# Mutating a helical minibinder against a plant FCP1 homology domain

The site on this FCP1 homology domain-containing protein from Pentapetalae poses a problem of mixed chemistry. Methionines and other nonpolar side chains lie among acidic and basic groups, so a binder must cover greasy surface while accommodating nearby charges. All structures and binding effects described here, however plausible, are computed rather than measured.

Target sequence: MKRTIILDLDETLVHATTHLPGVKHDFMVMVKMEREIMPIFVVKRPGVTEFLERLGENYKVVVFTAGLEEYASQVLDKLDKNGVISQRLYRDSCTEVNGKYVKDLSLVVGKDLRSALIVNDNPSSYSLQPENGVPIKAFVDDLKDQELLNLVEFLESCYAYEDMRDAVTDLLAN

Starting binder, 80 residues: MEDLRFDNLTIEEAIELMARFIREDAEAKGIPFDERRVRKAARDLVYFFLLRSIQGKSPREIVEAFRESREDIIEEIKAR

Folding the sequences together gives this model.
């Protein structure tokens, strides 16, 4: 079984707004709320398409978001046109702890925590398995951002570790 | 149970309430304002809050973001 990389969506792979962003947006999605249709403008984090493709070569790629499916599925349909993401988990898969949505990695890999990492801009999202979390700076609109390029090089190096959590420990020690 | 309960307001009612809040704040500070711009700002804020809720942001995170945007609102609503 391939090892697993679990990815957040908002502020990790994309940034979404309800007003025109100060930078060129990549696509738009529409969310129906009551009798309103709310347009949402989406900016892709630089390098996200290559990031997904490179991860998919050696990893099972899962997106786990606290977002509602009605929103996040539309974003992912436009973001992942090549179908790299093999599993999508939304808010209904999250555990609510003290008013925050938390992502329980056991839903993805059961007890095999040695073979999974989660990438999330908010560390509280993986507080049930903090050793499995790979921090990343939140993305808003910096189109010169290189965080995904650097991250993919790190994640490719994790194959040398029998327990991928040890790779994160080494990363954070630097 | 899982209904979005903000005193059972519709989106339109939330916009009206937000516009009232913005207007009253500007009046208290003696800031002249344009009513059309106040309503637009109110709608933009309600949609901002809705998006953050849809994304799974906590109520505290949403309130903090609102407080940080307050100065921008004043500039947006000013009369010319």

The binder initially docks mainly through helix 2, which carries Y47, L50, L51, S53, I54 and Q55. Its I11 adds contacts from helix 1, and its loop residue K57 forms a salt bridge with target E11. All mutations are in the binder.

## 1. I54S and E61D

Binder I54 packs against target M33, L68 and Y71, and its backbone hydrogen-bonds to target L68 and R91. E61, in helix 3, grazes target N122. In this binder, the mutations reduce predicted binding.

The binder docks differently, and neither new residue holds a contact. Losing isoleucine's nonpolar bulk is a likely cause, though the mutations are not separated.

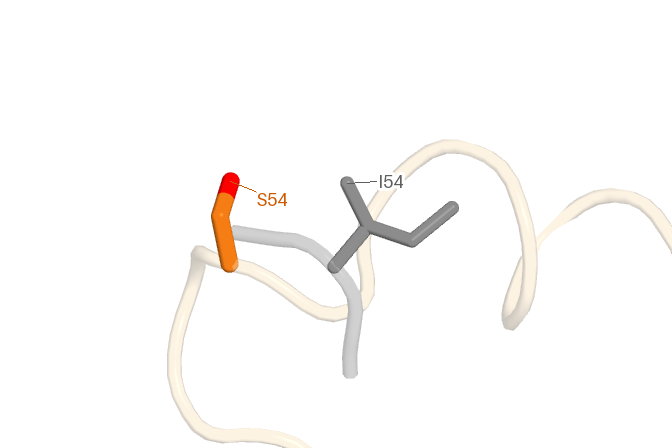
Close-up of I54S, with the designs superimposed and no target residue near enough to draw; throughout, old side chains are gray, new ones orange and target residues blue. These views use one predicted model apiece and draw its polar contacts as dashes; the text counts only contacts that most of the models share.

## 2. S53L and G56L

Binder S53 makes a backbone hydrogen bond to target R91, while G56, in the following loop, lightly touches target A66, R91 and Y101. If both become leucine, the predicted result is weaker binding.

L53 keeps the bond, and L56 packs against all three neighbors. However, binder E61 now approaches target D121. Repulsion between these acids, or strain from replacing a flexible glycine, may outweigh the added packing.

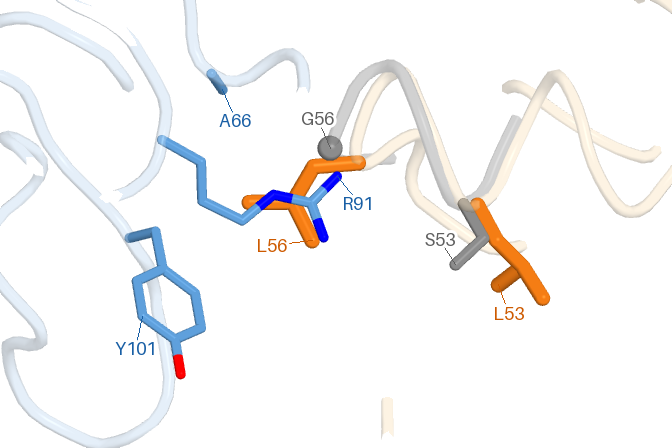
S53L and G56L with target A66, R91 and Y101.

## 3. L4Q and I11A

Binder L4 is a loop residue without a steady contact, and I11 rests on target M33, E34 and E36. This candidate is predicted to bind about as strongly as the best design so far, and is not adopted.

Neither new residue engages the target. A new salt bridge from binder R43 to target E36 may offset the lost packing.

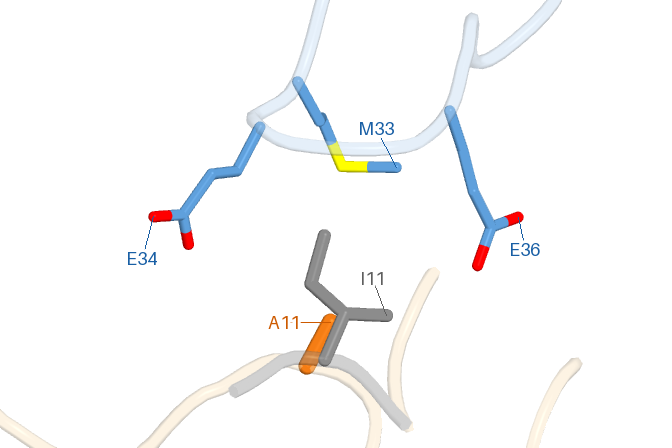
I11A with target M33, E34 and E36.

## 4. D44P and L51N

Binder D44, in helix 2, brushes target T18, while L51 nestles among target A16, T17, T18, I40 and Y71. The model suggests that the mutations leave affinity far lower than before.

No reliable pose emerges. Either could be responsible: proline disrupts helices, and asparagine puts a polar amide in a largely nonpolar pocket.

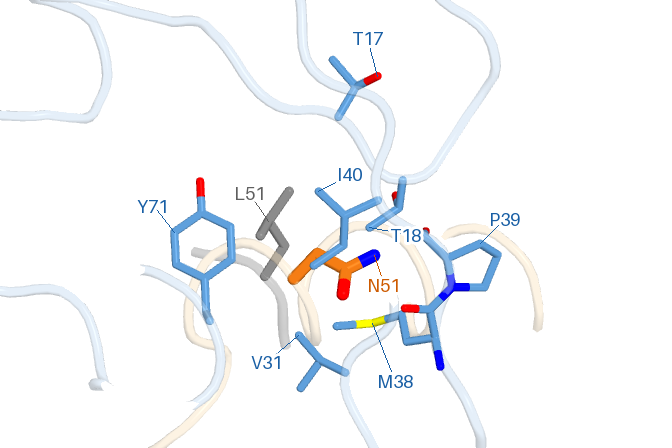
L51N with target T17, T18, V31, M38, P39, I40 and Y71, the designs superimposed.

## 5. D44E and R52E

Binder D44 and R52, both in helix 2, make only glancing contact with target T18 and H15, respectively. Versus the best design so far, this candidate is predicted to bind worse.

In an altered pose, E44 hydrogen-bonds to target H25 and E52 has no partner. The charge reversal may be unfavorable near the target's acidic residues.

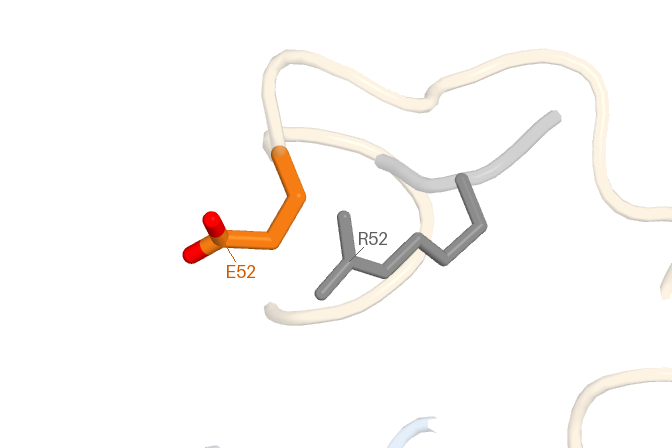
R52E, with the designs superimposed and no target residue near enough to draw.

## 6. Y47F and Q55E

Binder Y47 packs on target T18 and M38 and hydrogen-bonds to target E36. Q55 both packs against and hydrogen-bonds to target D10 and Y71. In this binder, the mutations sharply reduce predicted binding.

The pose changes and both positions lose their contacts. Phenylalanine lacks tyrosine's hydroxyl, while glutamate would replace a hydrogen-bond donor with a negative charge beside target D10, plausibly the larger penalty.

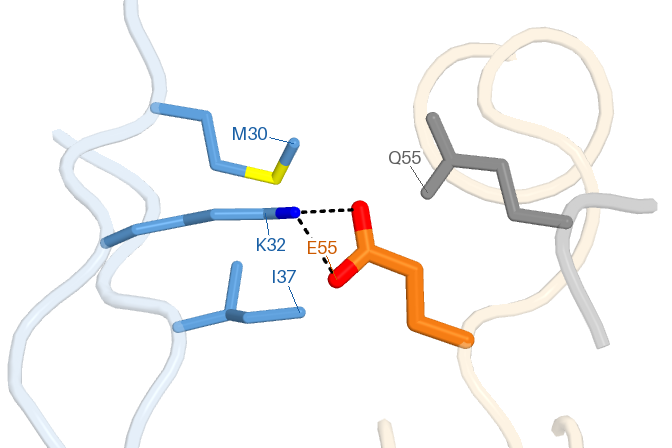
Q55E with target M30, K32 and I37, the designs superimposed.

## 7. Y47N and S53A

These mutations remove binder Y47's ring, which lies on target T18 and M38, and the hydroxyl of S53, whose backbone bonds to target R91. If they are introduced, the prediction is essentially no change, and the starting design stays.

N47 retains the packing without the bond to target E36, A53 keeps the backbone bond, and binder L50 gains target M33. Both hydroxyls appear dispensable here, which points toward Q55E in candidate 6.

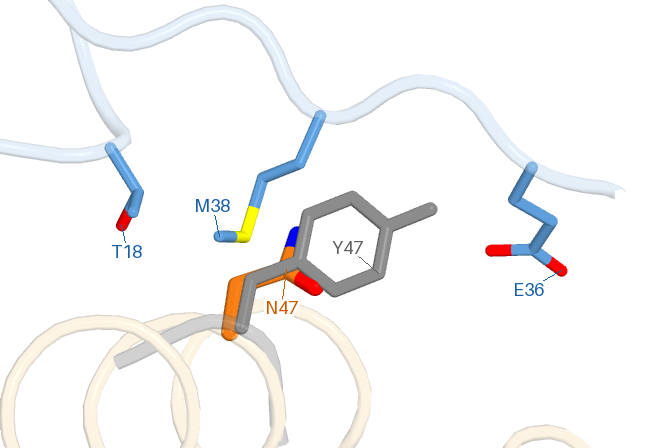
Y47N with target T18, E36 and M38.

## 8. L51R and Q55L

Binder L51 occupies the pocket around target A16, I40 and Y71, and Q55 hydrogen-bonds to target D10 and Y71. This candidate is predicted to bind far more weakly than the best design so far.

R51 moves toward target T18 and M38, displacing the contacts of binder Y47 and L50, while L55 takes over the pocket. A new salt bridge from binder R5 to target E96 apparently cannot repay this rearrangement and the lost hydrogen bonds.

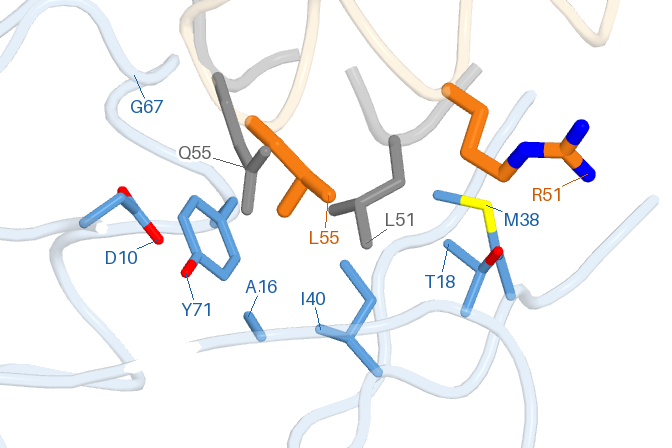
L51R and Q55L with target D10, A16, T18, M38, I40, G67 and Y71.

## 9. L9Y and I11T

Binder L9, in a loop, skims target E34, and I11 covers target M33, E34 and E36. The model suggests that the mutations leave affinity much lower.

The candidate has no dependable pose. Since candidate 3 tolerates alanine at position 11, lost packing alone is a poor explanation. The bulky tyrosine may disturb the binder's fold.

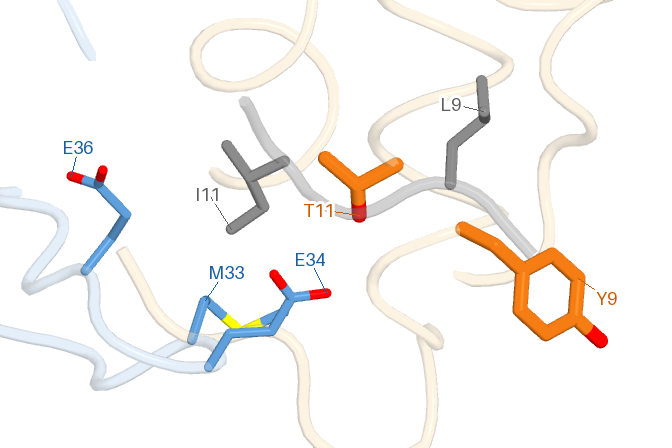
L9Y and I11T with target M33, E34 and E36, the designs superimposed.

## 10. L51E and E61Q

Binder L51 sits against target A16, T17, T18, I40 and Y71, whereas E61 only just reaches target N122. Versus the best design so far, this candidate is predicted to bind far worse.

It docks differently, with both positions disengaged. Burying a carboxylate is costly, and the similar outcomes with asparagine and arginine suggest that position 51 needs a nonpolar residue, although each comes with a second mutation.

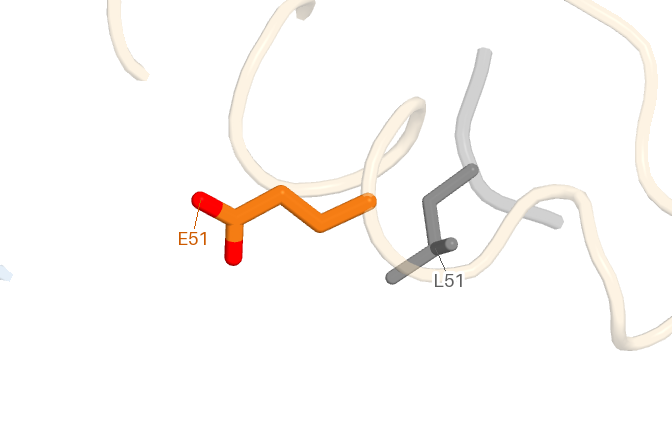
L51E, with the designs superimposed and no target residue near enough to draw.

## 11. Q55M and G56E

Binder Q55 bonds to target D10 and Y71, and G56 lies close to target A66, R91 and Y101. In this binder, the mutations greatly reduce predicted binding.

The model finds no convincing pose. Methionine cannot reproduce the amide's hydrogen bonds, and glutamate may crowd or stiffen the loop.

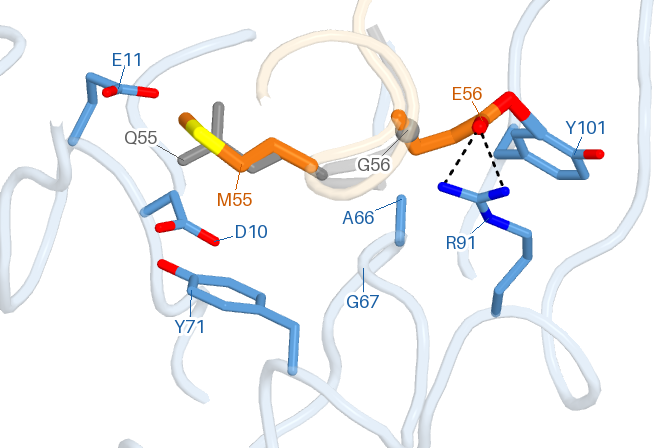
Q55M and G56E with target D10, E11, A66, G67, Y71, R91 and Y101.

## 12. I11L and L50H

Binder I11 contacts target M33, E34 and E36, and L50 leans on target M38. If these mutations are introduced, the predicted result is severe impairment.

No pose is well defined. Leucine is a conservative replacement for isoleucine, so a polar histidine against methionine seems the likelier cause.

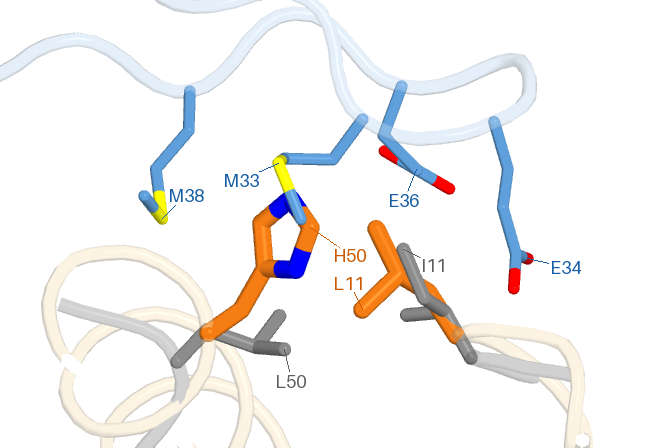
I11L and L50H with target M33, E34, E36 and M38, the designs superimposed.

## 13. A42G and S58T

Binder A42, in helix 2, has no steady contact, and loop residue S58 grazes target G99 and K100. This candidate is predicted to bind more strongly than the best design so far, and both mutations are carried forward.

G42 remains uninvolved, while T58 packs on target K100, perhaps through its added methyl. Binder M1 and L4 also gain contacts with target L68 and M33, respectively. Neither mutation can be credited alone.

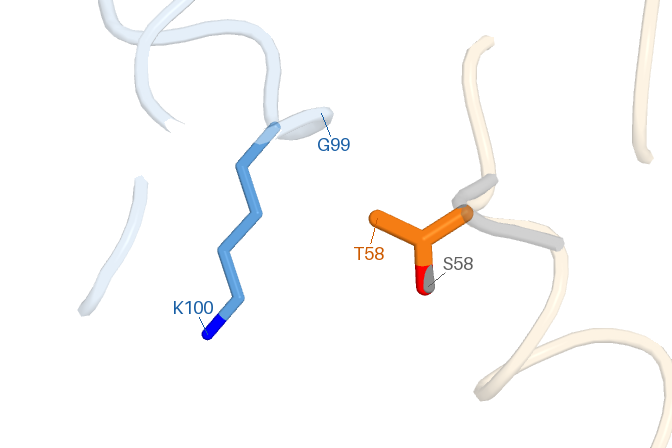
S58T with target G99 and K100.

## 14. I11Q and S53D

Binder I11 now supplements its packing with a backbone hydrogen bond to target E34, and S53 still bonds to target R91. The model suggests that the mutations leave affinity lower than before.

The pose shifts and both positions lose contact. Aspartate forms no salt bridge with target R91, and may instead destabilize the end of helix 2.

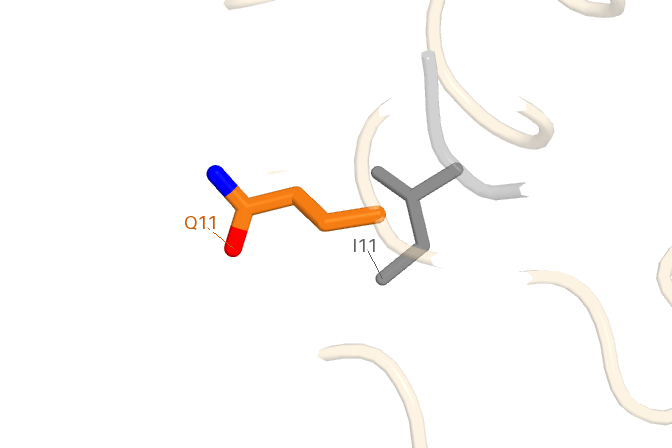
I11Q, with the designs superimposed and no target residue near enough to draw.

## 15. M1Y and Q55G

Binder M1 packs on target L68 and E70, while Q55 bonds to target D10 and Y71. Versus the best design so far, this candidate is predicted to bind much worse.

No credible pose is found. Glycine removes the amide and favors helix less, consistent with the losses accompanying every other Q55 replacement, though M1Y may contribute.

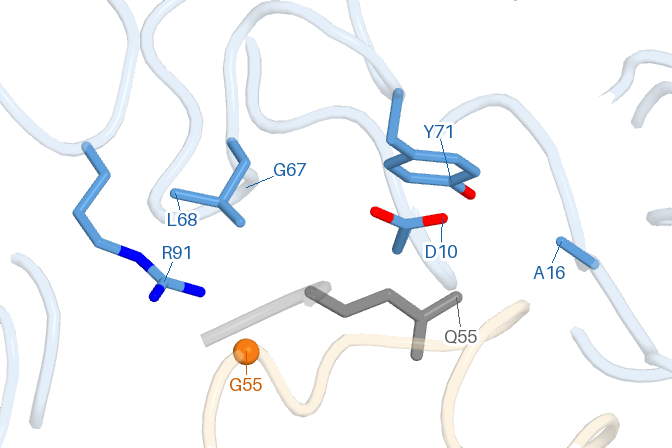
Q55G with target D10, A16, G67, L68, Y71 and R91, the designs superimposed.

## 16. L4F and F48I

Binder L4 packs on target M33, and F48, in helix 2, brushes target T18. In this binder, the mutations boost predicted binding, and both are kept.

F4 has no steady contact, I48 remains marginal, and binder M1 leaves target L68. However, binder R52 now hydrogen-bonds to the backbone of target A16, and binder E12 no longer sits near the like-charged target E36. The benefit is probably indirect.

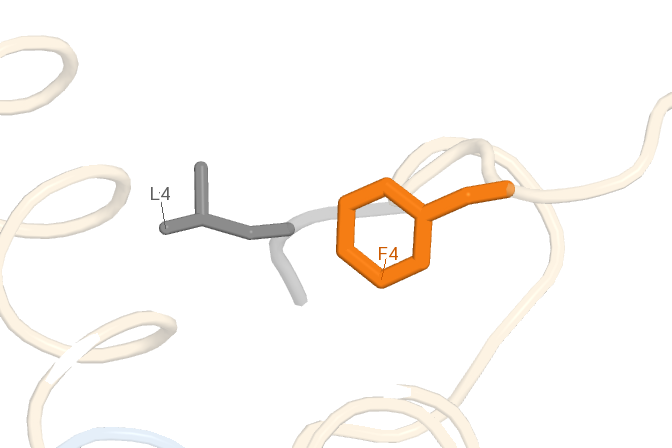
L4F, with the designs superimposed and no target residue near enough to draw.

## 17. I11L and Y47A

Binder I11 contacts target M33, E34 and E36, while Y47 contacts target T18, E36 and M38. If these mutations are introduced, the prediction is weaker binding.

L11 retains only target E36, and A47 only target T18. Each position tolerates a smaller residue in an earlier candidate, so thinning both sets of contacts together may be the problem.

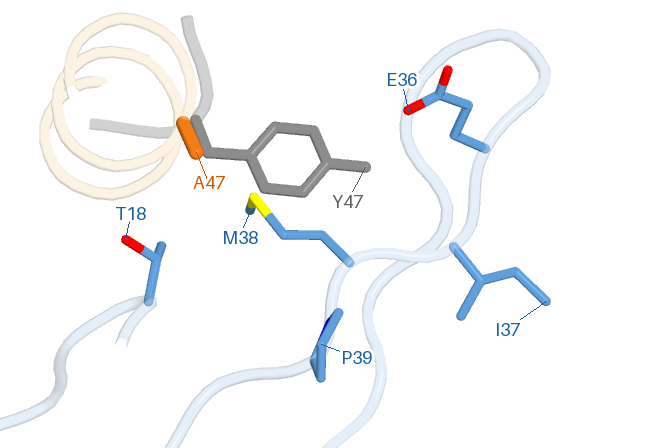
Y47A with target T18, E36, I37, M38 and P39.

## What the target wants from a binder

Candidate 16 is the best design overall. It carries L4F, A42G, F48I and S58T, has a confidently modelled interface, and is predicted to bind better than the start.

Final sequence: MEDFRFDNLTIEEAIELMARFIREDAEAKGIPFDERRVRKAGRDLVYIFLLRSIQGKTPREIVEAFRESREDIIEEIKAR

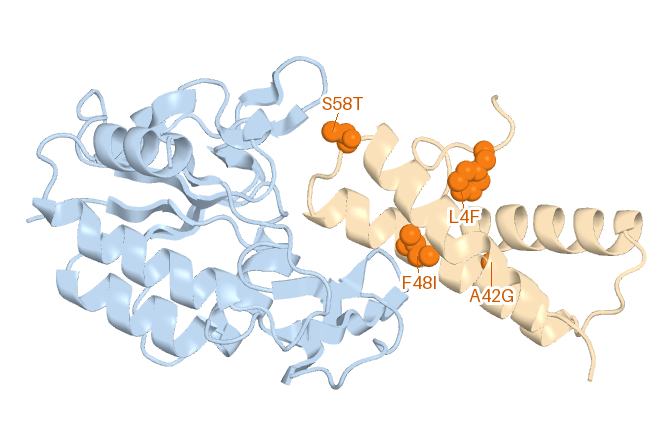
The final complex, with the target pale blue, the binder pale orange and side chains that differ from the start as orange spheres.

The predictions favor nonpolar side chains along binder helix 2: L50 against target M33 and M38, L51 in the pocket by target I40 and Y71, and I54 against target M33, L68 and Y71. Beside them, they favor binder Q55, whose neutral amide bonds to target D10 and Y71. Backbone bonds from binder positions 53 and 54 to target R91 complete this core.

At the edges, the favored design pairs binder R52 with the backbone of target A16, K57 with target E11, and T58 with target K100. Binder positions 11 and 47 are more forgiving, provided they are not trimmed together.

Because the mutations come in pairs, these preferences are inferences. The predictions argue against polar or charged residues at binder positions 50, 51 and 54, replacing Q55, enlarging G56, and bringing acidic side chains near the target's own.